Antibody replacements against ribosomal protein bS6

The target is small ribosomal subunit protein bS6 from Planctomycetota: MTTTEIRNGKYEAMFLFPQAASADLTAAIDHIKECLSKGDATLCSLVKWDERRLAYDVKGNKRGVYFLTRFTADTRKVKEIERDCRLSEKMLRALIVRNDELTDEQMSNVEAAQRTADEVKLREDAPATSEE

The starting antibody Fv, numbered sequentially along its heavy (H:) and light (L:) chains, is: VH: QVQLTESGPGLVAPSQSLSITCTVSGFSLTSSAVHWVRQPPGKGLEWLVVIYSSGRTYYNSALKSRLSISKDNSKSQVFLKMNSLQTDDTAMYYCARSSAMDYWGQGTTLTVSS VL: DIELTQSPATLSVTPGDSVSLSCRASQSVYMNLHWYQQKSHESPRLLIKYTNTLASGIPSRFSGSGSGTDFTLSINSVETEDFGMYFCQQNPTNTGTFGGGTKLEIK

Structure prediction before any mutation:
């Protein structure tokens, strides 16, 4: 008898869009959900992180809009999600990280997802906050 | 302004096929998903299918064998086909934009009757 | 499949009353719960998206709350224009079901 492997993993993802996406957040969210659909993902939480100055130009953009999401997906299909994000003409960057230590409550907690995004953002661009 | 408008044949006999069109304006089919939802007279809403901007589609599993969806981005049109119509397919058929369905068409009525 | 159960089926009120409409899911839909209003002979209209976010152009007397399996739409001081049907919908994945609806009618 073999132990049944858990197929679904818990993921956090940060999606970066051009600043212009702030004019139509519905389209950006639709695109995120479309990319997630490649892995039959279940979206647990989504928060618009903020509009931020980028550390360097990304595809000609100096500012962007970040979304932080938490989702579950078949671990074998996540590479399809990553490929869709990489080939996207609409988003600038995606970072998908597996984190099975998240509780179900944390997966759906918009405030906790927001706080995590804030913590990651501060760590990545602390020296990039101008004037400090 | 975002608008969606459904058009269809109105009356169809049982066992035949339905083809209805959603024409959109005020947004591009390359930017947003489109859903089809139906409502039998005096009853609730039933989700049928989505087509994403990329052309990927997902169907209500109970109806998948009878449904197909496609689109023409250049004409701003989404097409729904349904085969093997039965009288209980009589309903108002709506198209709606995006996953949260923030804009709906006015609907088109389909009656399936002998 | 995830089932949504709305209660009550019918709610009769006088303009000015405050009301709450319930939507319960058979399993967690996280925050993926949306509310729609449908007046007689009209298309549905989005009221609340993602549990508690007011849709554009919707009056602040509408609010949503809940998470997981239990969700509530609240209307403070019902106005005559608010009478009609109210539906919840879930879509944590690509496919989503609607609840059976609650009819809000004048007493």
């Amino acid at each position: 008898m073999t132990t049944t492997e858990i197929r679904n993993g818990k993921y956090e993802a940060m999606f970066l869009f051009p600043q212009a996406a702030s004019a139509d957040l519905t389209a950006a969210i639709d695109h995120i959900k479309e990319c997630l659909s490649k892995g039959d993902a279940t979206l647990c939480s989504l928060v618009k992180w903020d509009e931020r100055r980028l550390a360097y130009d990304v595809k000609g953009n100096k500012r962007g809009v970040y979304f932080l999401t938490r989702f579950t997906a078949d671990t074998r299909k996540v590479k399809e999600i990553e490929r869709d994000c990489r080939l996207s003409e609409k988003m600038l960057r995606a970072l998908i990280v597996r984190n099975d230590e998240l509780t179900d409550e944390q997966m759906s907690n918009v405030e906790a997802a927001q706080r995590t995004a804030d913590e990651v953002k501060l760590r990545e661009d602390a020296p990039a906050t101008s004037e400090e | 302004q975002v608008q969606l408008t459904e058009s269809g044949p109105g009356l169809v006999a049982p066992s035949q096929s339905l083809s209805i069109t959603c024409t959109v304006s005020g947004f591009s089919l390359t930017s947003s998903a489109v859903h089809w939802v139906r409502q039998p007279p005096g009853k609730g809403l039933e989700w049928l299918v989505v087509i994403y901007s990329s052309g990927r589609t997902y169907y209500n599993s109970a109806l998948k064998s009878r449904l197909s969806i496609s689109k023409d981005n250049s004409k701003s049109q989404v097409f729904l086909k349904m085969n093997s119509l039965q009288t209980d397919d009589t309903a108002m058929y709506y198209c709606a934009r995006s996953s949260a369905m923030d804009y709906w068409g006015q609907g088109t009525t389909l009656t399936v009757s002998s | 499949d995830i089932e949504l159960t709305q209660s009550p089926a019918t709610l009769s009120v006088t303009p000015g009353d405050s009301v709450s409409l319930s939507c319960r899911a058979s399993q967690s839909v996280y925050m993926n719960l949306h509310w729609y209003q449908q007046k007689s002979h009209e298309s549905p209209r989005l009221l609340i998206k993602y549990t508690n976010t007011l849709a554009s152009g919707i009056p602040s007397r509408f609010s949503g709350s809940g998470s997981g399996t239990d969700f509530t739409l609240s209307i403070n001081s019902v106005e005559t224009e608010d009478f009609g049907m109210y539906f919840c919908q879930q879509n944590p994945t690509n496919t989503g079901t609607f609840g059976g609806g609650t009819k809000l009618e004048i007493k």

All structures and binding effects described here are computed, and none has been measured.

What does H:Ser99→Asp do to the starting design, our first reference? This CDR-H3 serine lies against target Lys33 and hydrogen-bonds to target Asp30 through both backbone and side chain.

Prediction: The replacement greatly destabilizes the complex, and no reliable pose emerges. A likely difficulty is that it trades a hydrogen-bond donor for a negative charge beside Asp30 (residues without a prefix are the target's).

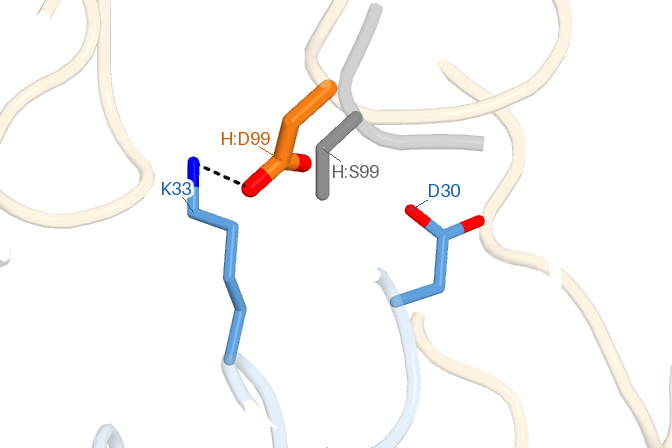
H:Ser99→Asp near target Asp30 and Lys33, with the old side chain gray, the new one orange and target residues blue. Throughout, dashed lines are the polar contacts of just the one model drawn; a bond that most other predictions lack is treated as absent in the text.

How about L:Pro92→Leu in CDR-L3? The proline rests on Thr42 and forms a backbone-to-backbone hydrogen bond with Leu43, in a target strand.

Prediction: This variant destabilizes the complex. Leucine still touches Thr42, but the bond to Leu43 disappears, as does one between H:Ala33 and Asp30, despite new contacts elsewhere. Proline's ring probably holds the loop in shape for pairing with the strand.

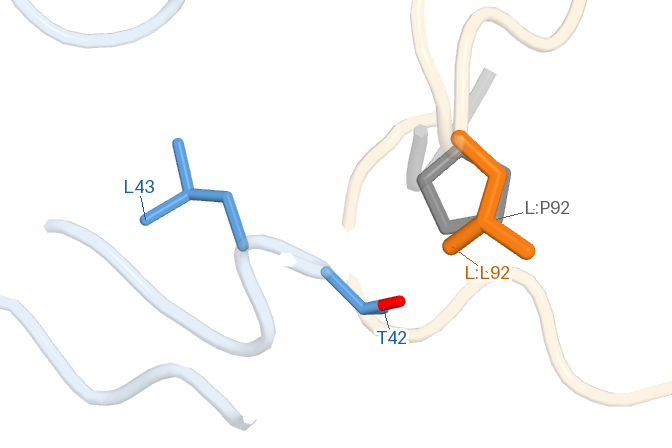
L:Pro92→Leu beside target Thr42 and Leu43.

Suppose we combine H:Ser53→Gly with L:Tyr30→Asn? The serine, in CDR-H2, hydrogen-bonds to Glu34 and Lys90, while the tyrosine, in CDR-L1, covers Thr42 and Cys44.

Prediction: The complex is strongly destabilized, with no dependable pose. Losing a bonding hydroxyl or a broad aromatic surface could each be costly, and this pair cannot separate them.

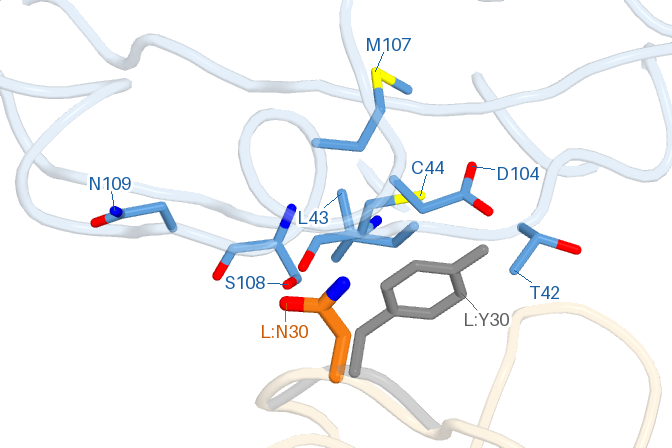
L:Tyr30→Asn laid onto the earlier pose, near target Thr42, Cys44 and Met107.

What follows from L:Thr93→Gln, where the CDR-L3 threonine leans on Thr42?

Prediction: Stability is essentially unchanged, and the reference stays. Glutamine keeps that contact and adds hydrogen bonds to Thr42 and the Asp40 backbone. These may only repay the cost of ordering a flexible side chain and stripping away its water.

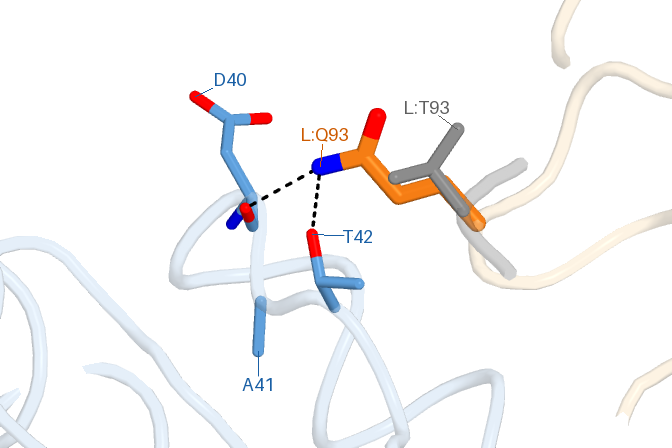
L:Thr93→Gln with target Asp40, Ala41 and Thr42.

Now consider L:Tyr30→Trp together with L:Asn32→Arg, both in CDR-L1. The tyrosine sits on Thr42 and Cys44, and the asparagine hydrogen-bonds to the Leu43 backbone. How does the strand receive them?

Prediction: The pair is heavily destabilizing, and the binder cannot be placed with confidence. Two larger side chains, one charged, may crowd the strand, though neither can be blamed individually.

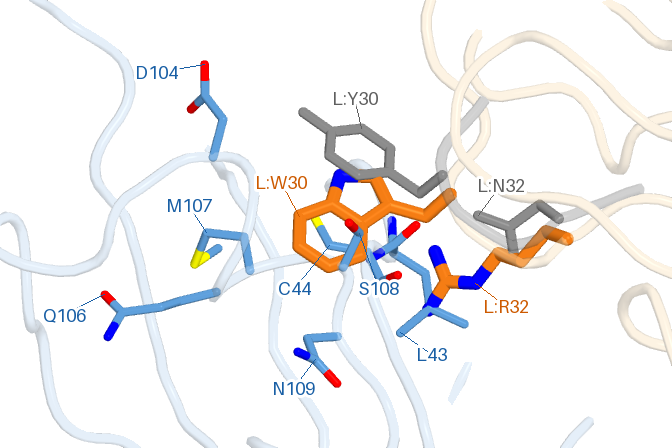
L:Tyr30→Trp and L:Asn32→Arg laid onto the earlier pose, near target Leu43, Cys44 and Met107.

And what of L:Asn32→Val alone, at the position that bonds to the Leu43 backbone?

Prediction: Valine stabilizes the complex, and this variant becomes the reference. It nestles against Leu43 and Cys44, suggesting that compact nonpolar packing is worth more here than the hydrogen bond. Elsewhere, L:Met31 reaches Ser45 and H:Arg97 forms a salt bridge with Asp24, while H:Tyr58 loses a bond to Ser37.

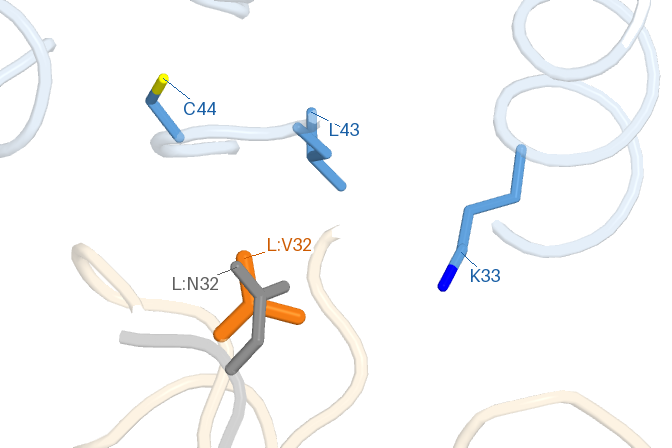
L:Asn32→Val with target Lys33, Leu43 and Cys44.

In CDR-H2, H:Tyr52 lies across Glu34 on a target helix. What happens with H:Tyr52→Ser?

Prediction: A large destabilization results. The serine hydrogen-bonds to Glu34, but neighboring H:Ser53 loses its own bond to that residue. The ring probably supplies packing and support for the loop that a small polar group cannot.

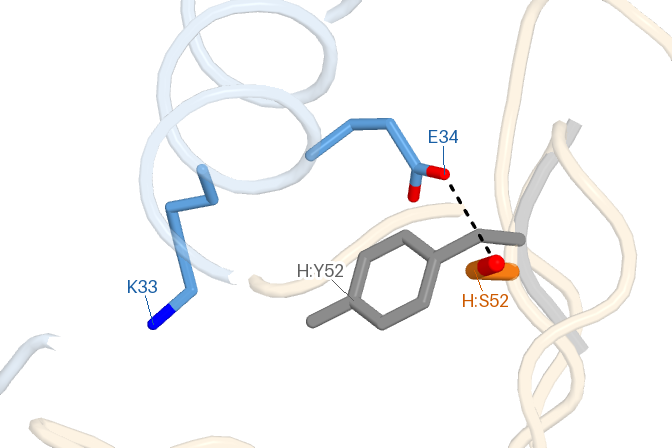
H:Tyr52→Ser beside target Lys33 and Glu34.

What should we expect from L:Tyr30→Phe with L:Thr93→Leu? The tyrosine contacts Thr42 and Cys44; the threonine also touches Thr42, and its backbone now bonds to Lys33.

Prediction: Together they sharply destabilize the complex, leaving no trustworthy pose. The missing tyrosine hydroxyl or leucine's branched bulk could be responsible. Size alone seems an incomplete explanation, since glutamine is tolerated at L:93.

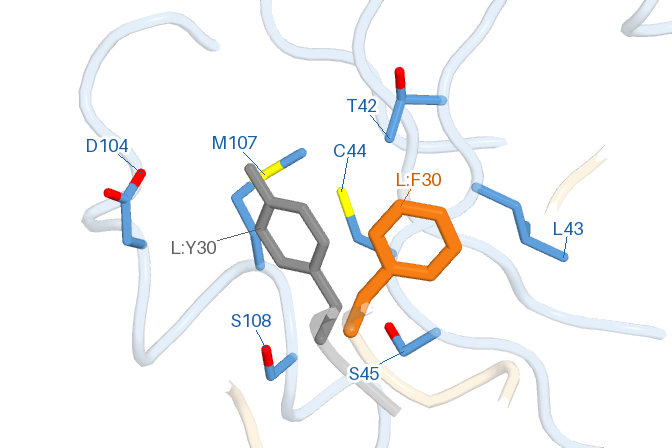
L:Tyr30→Phe laid onto the earlier pose, near target Thr42, Cys44 and Met107.

Take H:Tyr58→Asp, at a CDR-H2 residue that hydrogen-bonds to the backbone of Ser37. Which way does it go?

Prediction: It destabilizes the complex. Aspartate only grazes Ser37, and although CDR-L3 gains a bond to Lys33 through L:Asn94, it loses the one from L:Thr93. The side chain is probably too short to do the tyrosine's job, and its charge may sit poorly near Asp40.

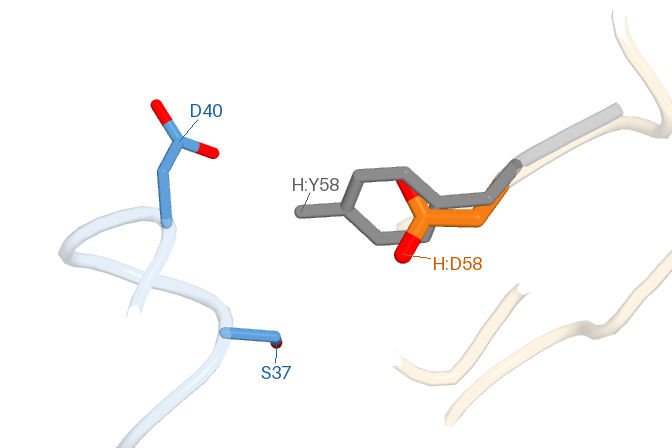
H:Tyr58→Asp with target Ser37 and Asp40.

H:Ser98, in CDR-H3, just brushes Thr26 and Asp30. What does H:Ser98→Lys change?

Prediction: The complex is greatly destabilized. Lysine finds no lasting partner, even with acidic residues nearby. H:Arg56 and H:Tyr58 pick up Asp40, while the links from H:Thr30 to Lys90, H:Ser54 to Glu34 and H:Arg97 to Asp24 break. Such scattered changes suggest that the binder shifts to accommodate the long side chain.

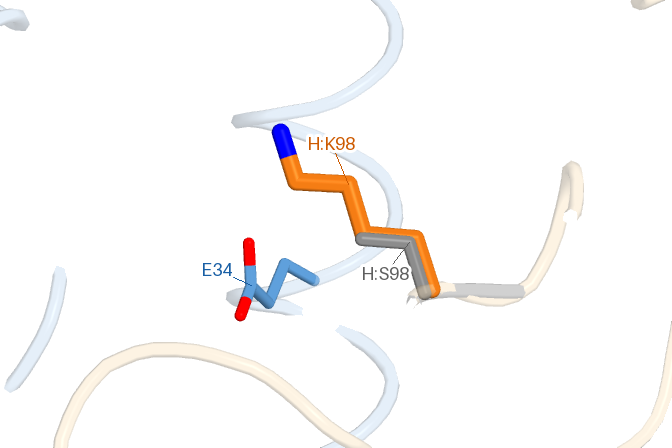
H:Ser98→Lys near target Glu34, with the old binder laid onto the new pose.

H:Ser32, in CDR-H1, makes only glancing contact with Asp30. What comes of H:Ser32→Tyr?

Prediction: The replacement stabilizes the complex and is carried into the reference. Tyrosine packs against Asp24, Thr26 and Ala27 and hydrogen-bonds to Asp24. It appears to fill unused space at the start of the helix, outweighing the loss of the H:Arg97 salt bridge and of H:Asp102's contact with Thr26.

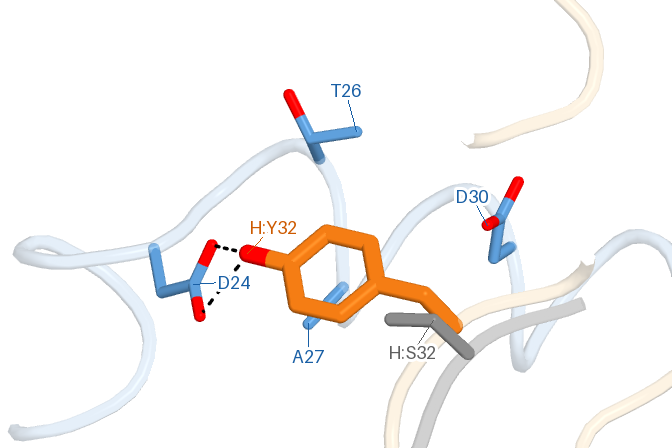
H:Ser32→Tyr with target Asp24, Thr26, Ala27 and Asp30.

What if H:Arg56→Tyr accompanies L:Thr93→Gly? The CDR-H2 arginine forms a salt bridge with Asp84 and bonds to the Glu34 backbone, while pressing against the likewise positive Lys38. The threonine touches Thr42 and bonds to Lys33 through its backbone.

Prediction: This pair stabilizes the complex, and both replacements join the reference. Tyrosine lies on Ser37 and Lys38, and glycine keeps the backbone bond to Lys33. H:Ser54 gains a hydrogen bond to Lys38, and L:Asn94 bonds to Ser37 as H:Tyr58 lets go of it. Relief of charge repulsion and a more adaptable CDR-L3 are both plausible, but neither replacement is tested alone.

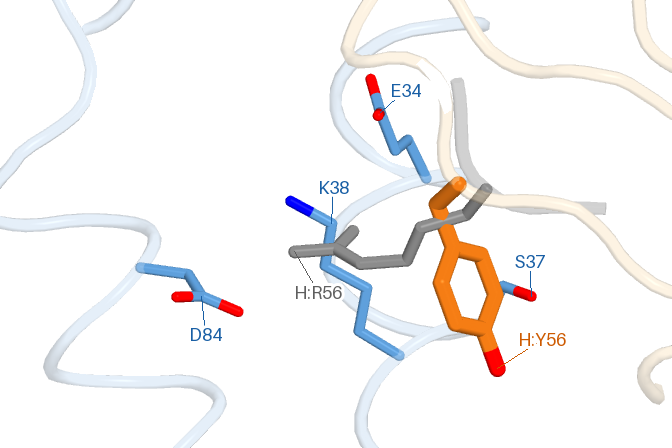
H:Arg56→Tyr with target Glu34, Ser37, Lys38 and Asp84.

H:Tyr52 now spans both Glu34 and Ser37. How does H:Tyr52→Asn compare?

Prediction: Asparagine strongly destabilizes the complex. It reaches Glu34 but not Ser37; H:Ser53 also loses Lys90, and H:Tyr56 slips off Ser37. As with serine, a smaller polar residue seems unable to keep the surrounding contacts in place.

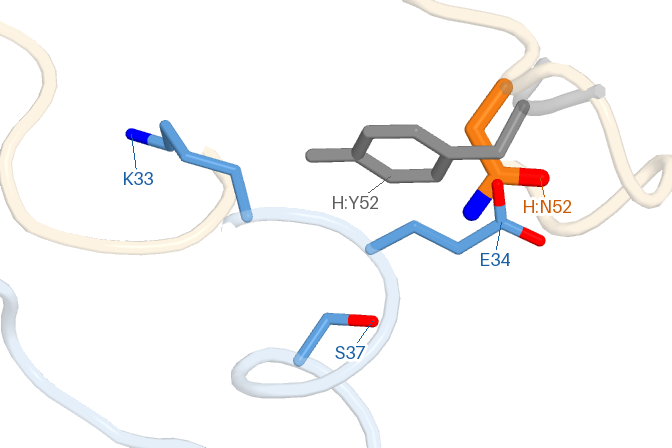
H:Tyr52→Asn with target Lys33, Glu34 and Ser37.

What does H:Ser99→Asp do in this reference when paired with L:Tyr50→Asn? The serine touches Lys33 and bonds to Asp30 through its backbone, and the CDR-L2 tyrosine rests on Ile29.

Prediction: The variant destabilizes the complex. Aspartate keeps both contacts and adds a salt bridge with Lys33, but asparagine has no stable contact, and L:Gly93 loses its bond to Lys33. Repulsion from Asp30 would fit both aspartate variants, although uncovering Ile29 could also account for this one.

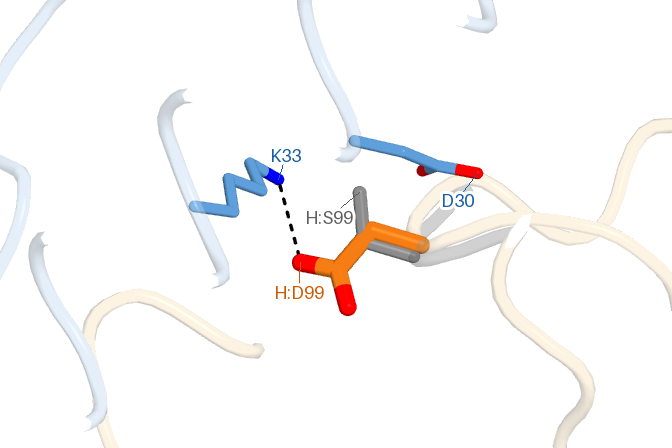
H:Ser99→Asp beside target Asp30 and Lys33.

And H:Tyr52→Met, which puts a flexible nonpolar chain in place of the ring on Glu34 and Ser37?

Prediction: Methionine destabilizes the complex, though less severely than serine or asparagine. It packs on Glu34 alone, and the bonds from H:Ser53 to Lys90 and H:Ser54 to Lys38 disappear, despite gains around CDR-H3. Nonpolar bulk probably replaces part of what the rigid ring provides.

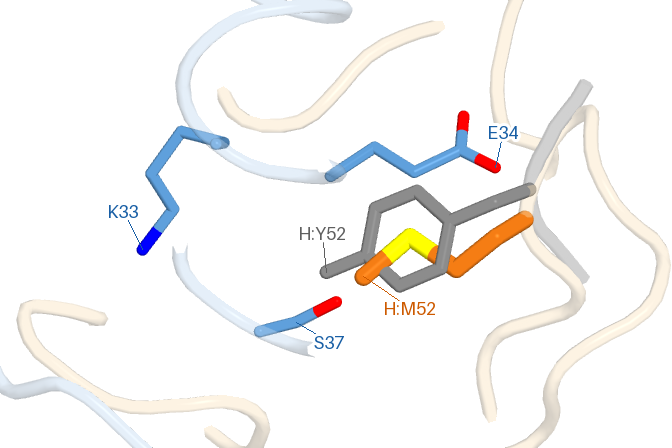
H:Tyr52→Met with target Lys33, Glu34 and Ser37.

The best design overall therefore carries L:Asn32→Val, H:Ser32→Tyr, H:Arg56→Tyr and L:Thr93→Gly. It has a confidently modelled interface and is predicted to form a far more stable complex than the starting design.

Its sequence is: VH: QVQLTESGPGLVAPSQSLSITCTVSGFSLTSYAVHWVRQPPGKGLEWLVVIYSSGYTYYNSALKSRLSISKDNSKSQVFLKMNSLQTDDTAMYYCARSSAMDYWGQGTTLTVSS VL: DIELTQSPATLSVTPGDSVSLSCRASQSVYMVLHWYQQKSHESPRLLIKYTNTLASGIPSRFSGSGSGTDFTLSINSVETEDFGMYFCQQNPGNTGTFGGGTKLEIK

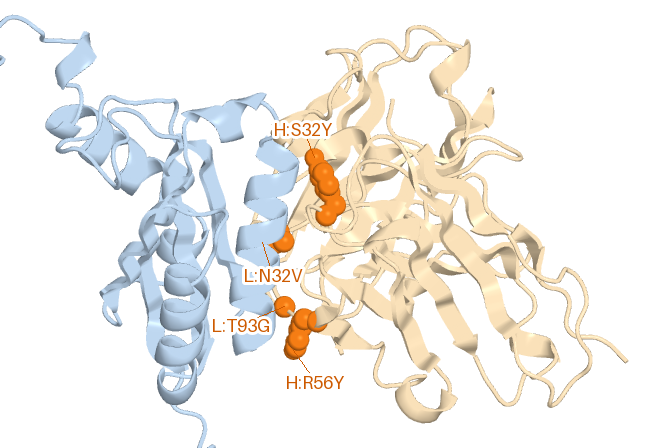
The whole final complex, with the target pale blue, the binder pale orange and side chains that differ from the start as orange spheres.

So what does this target want from a binder? Along the helix from Thr26 to Lys38, the predictions favor tyrosines: H:Tyr32 over Thr26 and Ala27 with a bond to Asp24, H:Tyr52 across Glu34 and Ser37, and H:Tyr56 against Ser37 and Lys38. Small neutral residues sit among them, with H:Ser53 and H:Ser54 bonding to Glu34 and the nearby lysines, and H:Ser99 meeting Asp30 and Lys33. On the strand from Thr42 to Ser45, they favor compact nonpolar L:Val32 and the backbone pairing of L:Pro92. L:Tyr30, L:Tyr50, L:Gly93, H:Ser53 and H:Tyr56 belong to the preferred design, but the case for each rests on paired replacements.

The predictions argue against giving up the ring at H:52 or the proline at L:92, and against placing aspartate at H:58 or H:99, or lysine at H:98. On this charged surface, they tend to favor close-fitting neutral side chains that preserve their neighbors' contacts, while an extra hydrogen bond or salt bridge does not by itself ensure a gain.